Scientist: How can an antibody complement a site that mixes greasy side chains, exposed backbone and positively charged arginines? The target is an ImmA/IrrE family metallo-endopeptidase from Rhodococcus, and the binder is an Fv.

Target: MRELEDLAGANGIAILEGNLPAGERGRWYPGPRIIILQADMPTDWTITALSHELGHATHNHDMSTTDARIHSRQEREADEYAARLLIDPIVFEETERLYSSDTATLAHHLCVTPHLIRVWREMMLREKEGSKRWRLSSLTRQRRG

Starting Fv: VH: QVQLQESGPGLVKPSETLSLTCTVSGFSVSEDSWHWVRQAPGKGLEWLGVILEAGFSAYNTPFTSRLTISVDTSKNQFSLKLSSVTAADTAVYYCAREEGDYFDHWGQGTLVTVSS VL: EIVLTQSPDFQSVTPKEKVTITCRASQSIDDDLHWYQQKPDQSPKLLIKHVSERLSGIPSRFSGSGSGTDFTLTINSLEAEDAATYYCQQYHHHEMTFGQGTKLEIK

Folding the sequences together gives this model.
Amino acid sequence: MRELEDLAGANGIAILEGNLPAGERGRWYPGPRIIILQADMPTDWTITALSHELGHATHNHDMSTTDARIHSRQEREADEYAARLLIDPIVFEETERLYSSDTATLAHHLCVTPHLIRVWREMMLREKEGSKRWRLSSLTRQRRG
Amino acid sequence: QVQLQESGPGLVKPSETLSLTCTVSGFSVSEDSWHWVRQAPGKGLEWLGVILEAGFSAYNTPFTSRLTISVDTSKNQFSLKLSSVTAADTAVYYCAREEGDYFDHWGQGTLVTVSS
Amino acid sequence: EIVLTQSPDFQSVTPKEKVTITCRASQSIDDDLHWYQQKPDQSPKLLIKHVSERLSGIPSRFSGSGSGTDFTLTINSLEAEDAATYYCQQYHHHEMTFGQGTKLEIK
Repeated sequence: MRELEDLAGANGIAILEGNLPAGERGRWYPGPRIIILQADMPTDWTITALSHELGHATHNHDMSTTDARIHSRQEREADEYAARLLIDPIVFEETERLYSSDTATLAHHLCVTPHLIRVWREMMLREKEGSKRWRLSSLTRQRRG
Repeated sequence: QVQLQESGPGLVKPSETLSLTCTVSGFSVSEDSWHWVRQAPGKGLEWLGVILEAGFSAYNTPFTSRLTISVDTSKNQFSLKLSSVTAADTAVYYCAREEGDYFDHWGQGTLVTVSS
Repeated sequence: EIVLTQSPDFQSVTPKEKVTITCRASQSIDDDLHWYQQKPDQSPKLLIKHVSERLSGIPSRFSGSGSGTDFTLTINSLEAEDAATYYCQQYHHHEMTFGQGTKLEIK
């Protein structure tokens, strides 16, 4: 938590806490450079929410968009930022080996939300798919067809 | 056509609370961030704070203990309360609308004098 | 806190002259620097946003330049109506700041 607060401060971002509408955990206000977090959340939810909002800030997302495709991309980028920030690949593999592959169990031990575990897995699968394609292209050294 | 209009008493006694209201027309107060800025006679512009939405505001550091900014969406207004005023708080007070990271609309300003 | 320092504080100028006003930030603010004009007894008016983007209706004699920490507002041929105080402003940090202002008067 302190490390995330320091990251926000280094980027000129203030953090406020209070009551947001049901289902909302955080908001990013790009003009004023303020993150609002839902108050009284468990630590793993607060850390995940703050990292997600820092993802919006780092990507300079325009939070005023009404385009559903743009909104979905922005949310995915913020989730992926949070996953990269909060989950160490080595610690994830060790936790999975020591306890289980269950999403809720991993979220508990890694101190993140179950949603972020799913995001992490989707990212890792996509990276493995991309690495396989690159390796195949590199090995074939294609002659022009 | 967005318009902002400040209103409130022009004279406030020392140690009392300065209270101002900005009435917004042509746009919903609930859809943007709204600011108060002041200017002492012959001096520069001083940012006081912003209200993002009901219950969420941020203030310039010197004012955090004395300043409250609030919004009344039913009247399409936002307000400023500055407690424990002194002569140093005599100024023209402006409300302003934020667009991105700059102010595209300003009120006319209202002079508030703090005098015994 | 990001401090904006303008120069000069005051300048008495002759019409038709070129006027240059500088704004220096205490740390980099990228291109998040804006310029306002305030005529006597009036509200501030936005002239230029994001360093160089002139607002609609602002005369072409006004231009802005710079990046990072050093910014300039230029009035290429001063008109009598340009007598005013000019402010730079940043919001690259959650505590917004203005420069102290530069007052231009006509000789």

Colleague: Each kind of surface calls for different chemistry. Every effect on binding I describe, like every structure, is predicted computationally rather than measured. Numbering runs sequentially along each chain, and binder residues are marked VH or VL.

Scientist: VH Ser33 grazes target Tyr29 and Pro32, while VH Leu52 rests against those and Ile34 and Ile36. Is binding diminished by VH Ser33Val with VH Leu52Phe?

Colleague: Yes, predicted binding is greatly diminished, so the starting design remains the running best. No reliable pose emerges. The larger side chains may crowd this patch, but neither substitution can be blamed individually.

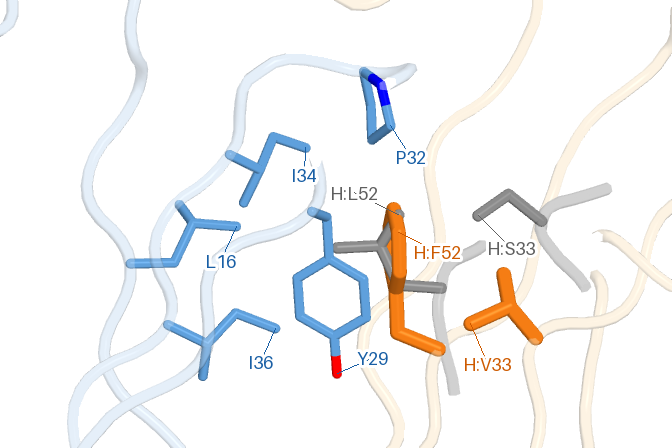
VH Leu52Phe and Ser33Val, with old side chains in gray, new ones in orange, and target Leu16, Tyr29, Pro32, Ile34 and Ile36 in blue. These views use one predicted model apiece and draw its polar contacts as dashes; a bond that most other predictions lack is treated as absent in the text.

Scientist: VH Glu53 forms a salt bridge with target Arg27 and a hydrogen bond to Tyr29; VL Tyr91 lies against target Gly31 and Pro32. What is the net effect of VH Glu53Asp with VL Tyr91Val?

Colleague: A predicted gain, and both substitutions carry forward. VH Asp53 keeps those bonds and also packs against target Tyr29. VL Val91 only skims target Arg33, while VH Asp101 now meets target Gly31. Shorter side chains may let the loops settle closer, though their contributions cannot be separated.

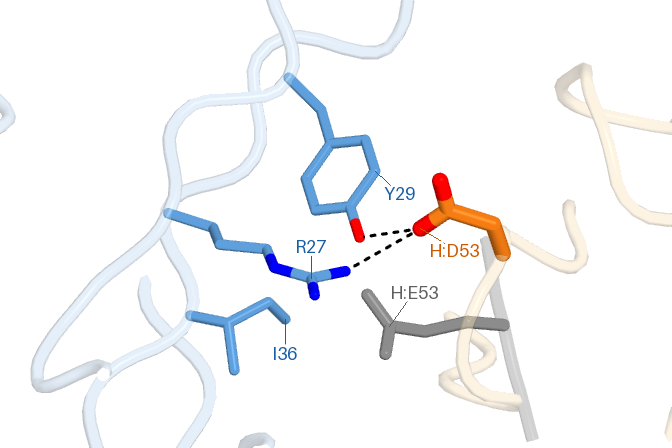
VH Glu53Asp with target Arg27, Tyr29 and Ile36.

Scientist: VH Ser57 brushes target Leu16, and VL Asp30 brushes target Arg141. Would VH Ser57Tyr with VL Asp30Glu hurt the binder's grip?

Colleague: Yes, it is expected to weaken sharply, and the pair is dropped. The complex cannot be placed with confidence, leaving no contacts to explain why.

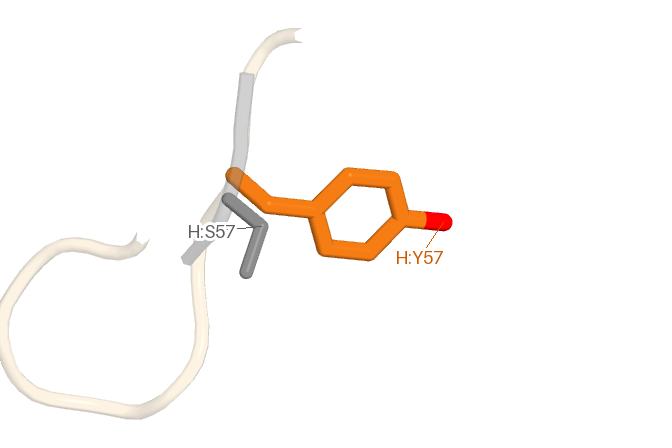
The VH Ser57Tyr substitution.

Scientist: VL His94 bonds backbone to backbone with target Gly12, also hydrogen-bonds to that backbone through its side chain, and leans on target Ala14 and Arg33. Does VL His94Ser diminish binding?

Colleague: Yes, in the prediction, so histidine stays. Serine preserves the backbone pairing and the target Arg33 contact, but loses the side-chain bond and the Ala14 packing. It is probably too short to replace the ring.

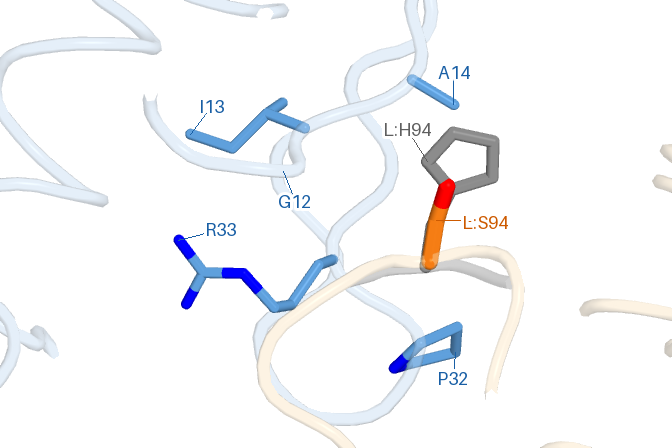
VL His94Ser with target Gly12, Ala14 and Arg33.

Scientist: VL Asp32 makes a salt bridge with target Arg141. What is the net effect of VL Asp32Gln?

Colleague: Essentially none is predicted, and the running best stands. Neutral glutamine gives up the bridge and just reaches target Arg33, suggesting that this charge pair contributes little here.

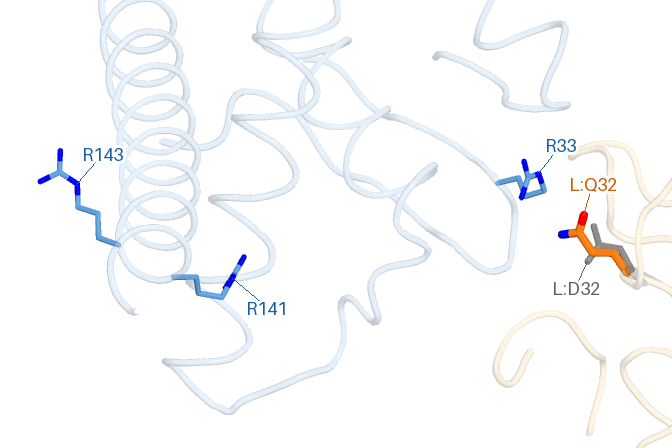
VL Asp32Gln with target Arg33, Arg141 and Arg143.

Scientist: VH Phe56 covers target Gly18, Leu20 and Ile36, and VH Ser57 lightly touches target Leu16. Would VH Phe56Val with VH Ser57Gln loosen the grip?

Colleague: Yes, modelled binding weakens, and neither is kept. Valine contacts target Leu16 and Ile36 but leaves Gly18 and Leu20, while glutamine still only grazes Leu16. Losing a flat ring over glycine is a plausible cost, though the glutamine may also matter.

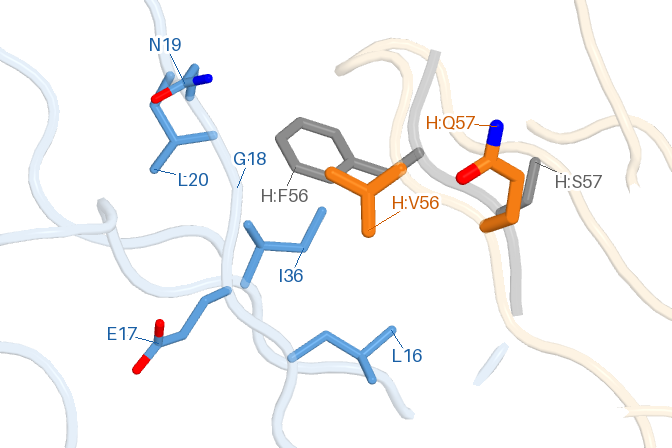
VH Phe56Val and Ser57Gln with target Leu16, Gly18, Leu20 and Ile36.

Scientist: Take VH Ser57 alone, with its faint contact to target Leu16. Is binding diminished in the VH Ser57Leu design?

Colleague: Yes, severely, according to the prediction, so serine stays. Leucine makes the same marginal contact, so the contacts offer no explanation. Every design enlarging this residue fares worse, which may mean the loop needs something small here.

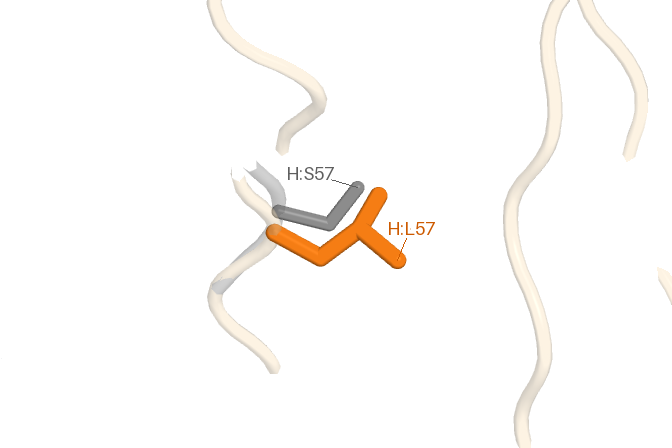
The VH Ser57Leu substitution.

Scientist: VH Glu98 sits against target Gly31 and Pro32, and VH Asp101 against target Gly31. What is the net result of VH Glu98Lys with VH Asp101Phe?

Colleague: A computed loss, so both acids remain. Lysine touches target Gly31 and hydrogen-bonds to its backbone, and phenylalanine meets target Pro30, Gly31 and Arg144. Despite these contacts, a more positive loop may suit this arginine-rich site poorly.

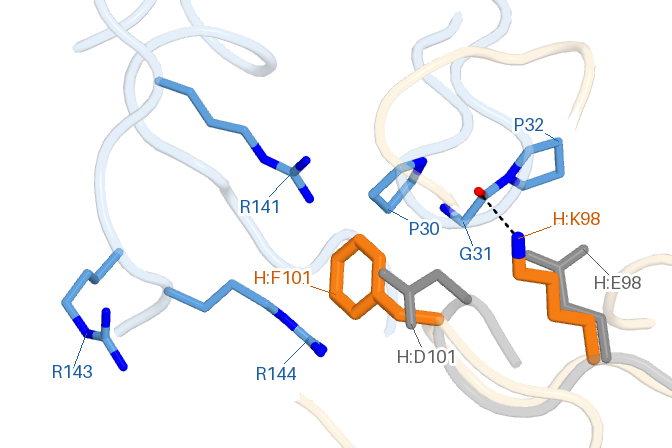
VH Asp101Phe and Glu98Lys with target Pro30, Gly31, Pro32 and Arg144.

Scientist: VL His34 has no consistent target contact, and the backbone of VL His92 hydrogen-bonds to target Arg33. Would VL His34Glu with VL His92Tyr hurt binding?

Colleague: Yes, it is predicted to weaken, and the pair is set aside. Tyrosine keeps that bond, adds one to the backbone of target Ala10 and rests on Asn11, but VH Asp101 leaves target Gly31. The glutamate makes no lasting target contact, though it might disturb neighbouring loops.

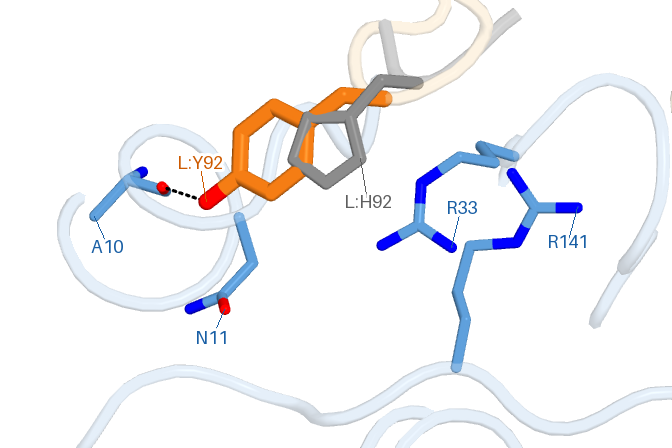
VL His92Tyr with target Ala10, Asn11, Arg33 and Arg141.

Scientist: VL Asp31 forms a salt bridge with target Arg143, and VL His94 engages target Gly12, Ala14 and Arg33. Do VL Asp31Ser and VL His94Ser together diminish binding?

Colleague: Yes, computed binding falls, and neither carries forward. The bridge disappears, as do the histidine's side-chain bond and its packing against target Ala14. Since VL His94Ser is unfavorable alone, the value of the bridge remains unclear.

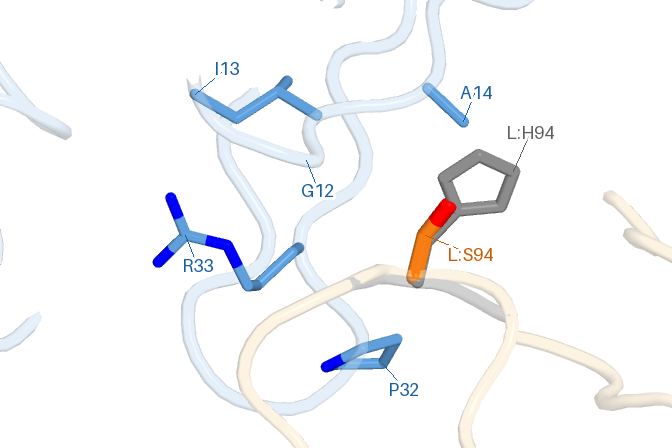
VL His94Ser with target Gly12, Ile13, Ala14, Pro32 and Arg33.

Scientist: With VH Glu98 against target Gly31 and Pro32, and VL Asp31 paired with target Arg143, what is the net effect of VH Glu98Arg plus VL Asp31Arg?

Colleague: A large predicted loss, leaving the running best unchanged. VH Arg98 only skims target Ala14 and Pro32, and VL Arg31 finds no stable partner on the target. Repulsion from the target's arginines is a likely cause.

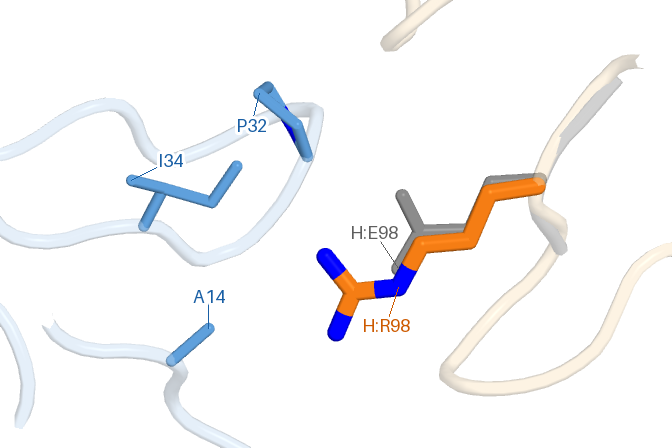
VH Glu98Arg, with the old binder overlaid on the new pose, beside target Ala14, Pro32 and Ile34.

Scientist: VH Gly100 just reaches target Gly31. Would VH Gly100His hurt the grip?

Colleague: No, binding is expected to hold about steady, though glycine is retained. Histidine makes the same faint contact, so there seems to be room for a side chain but little for it to engage.

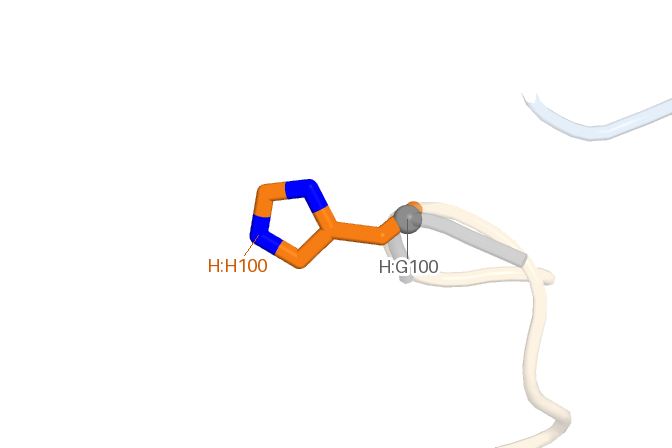
The VH Gly100His substitution.

Scientist: VH Val50 grazes target Ile34, and VH Phe56 spans target Gly18, Leu20 and Ile36. Is binding diminished by VH Val50Met with VH Phe56Ile?

Colleague: Yes, modelled binding drops steeply, and both are discarded. Methionine presses against target Pro32 and Ile34, while isoleucine keeps Gly18 and Ile36 but misses Leu20. Both designs lacking the phenylalanine lose target Leu20, hinting that the ring's reach matters, although crowding by methionine could contribute.

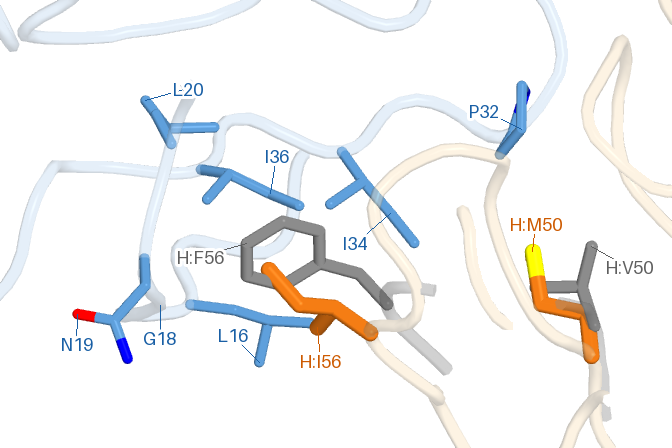
VH Phe56Ile and Val50Met with target Gly18, Leu20, Pro32, Ile34 and Ile36.

Scientist: VL Glu53 brushes target Gly145. What is the net effect of VL Glu53Thr?

Colleague: No appreciable change is predicted, so glutamate stays. Threonine has no persistent target contact, suggesting that this position is peripheral.

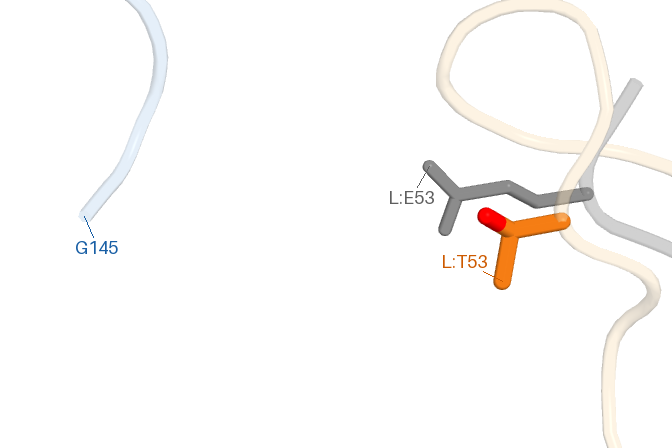
VL Glu53Thr with target Gly145.

Scientist: VL Met96 lightly touches target Gly31. Would VL Met96Arg hurt the binder's grip?

Colleague: No, it is predicted to improve it, and this design becomes the running best. Arginine hydrogen-bonds to the backbone of target Gly31 and Pro32. Its guanidinium group probably satisfies carbonyl oxygens to which methionine can donate nothing.

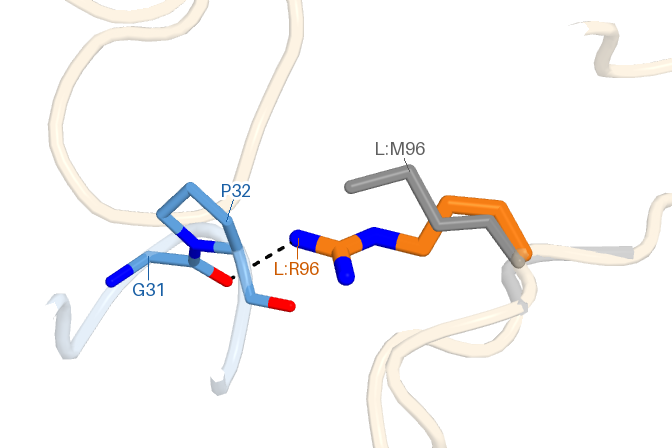
VL Met96Arg with target Gly31 and Pro32.

Scientist: Which design is best overall?

Colleague: The one carrying VH Glu53Asp, VL Tyr91Val and VL Met96Arg. It is predicted to bind far better than the start, with a confidently modelled interface.

Its sequence: VH: QVQLQESGPGLVKPSETLSLTCTVSGFSVSEDSWHWVRQAPGKGLEWLGVILDAGFSAYNTPFTSRLTISVDTSKNQFSLKLSSVTAADTAVYYCAREEGDYFDHWGQGTLVTVSS VL: EIVLTQSPDFQSVTPKEKVTITCRASQSIDDDLHWYQQKPDQSPKLLIKHVSERLSGIPSRFSGSGSGTDFTLTINSLEAEDAATYYCQQVHHHERTFGQGTKLEIK

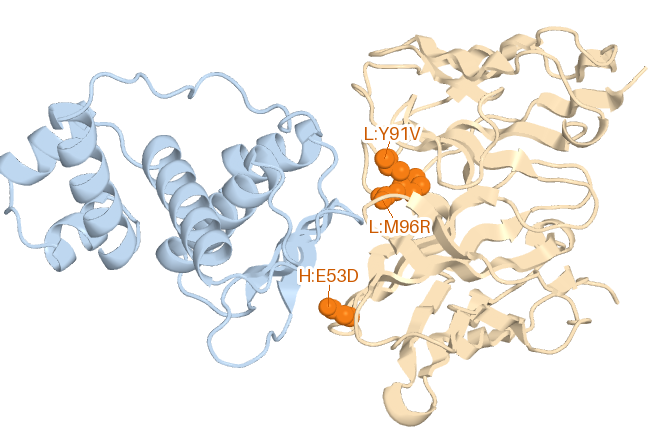
The whole final complex, with the target pale blue, the binder pale orange and side chains that differ from the start as orange spheres.

Scientist: So what does this target want from a binder?

Colleague: The predictions favor hydrophobic cover from VH Leu52 over target Tyr29, Pro32, Ile34 and Ile36, and from the ring of VH Phe56 over Gly18, Leu20 and Ile36. They favor hydrogen-bond donors facing the target's backbone: VL His94 at target Gly12, and VL Arg96 at target Gly31 and Pro32.

Acids face the arginines in the final model: VH Asp53 pairs with target Arg27, while VH Asp101, VL Asp31 and VL Asp32 gather around target Arg144. Not every bridge need matter, as the tolerance of VL Asp32Gln in an earlier design suggests.

The predictions argue against bulk at VH Ser57 and against serine in place of VL His94. Less certainly, because those substitutions come in pairs, they discourage enlarging VH Ser33 and Leu52, removing the VH Phe56 ring, or making VH Glu98 positive. Added positive charge is favored at VL position 96, where it reaches the backbone of the target's loop.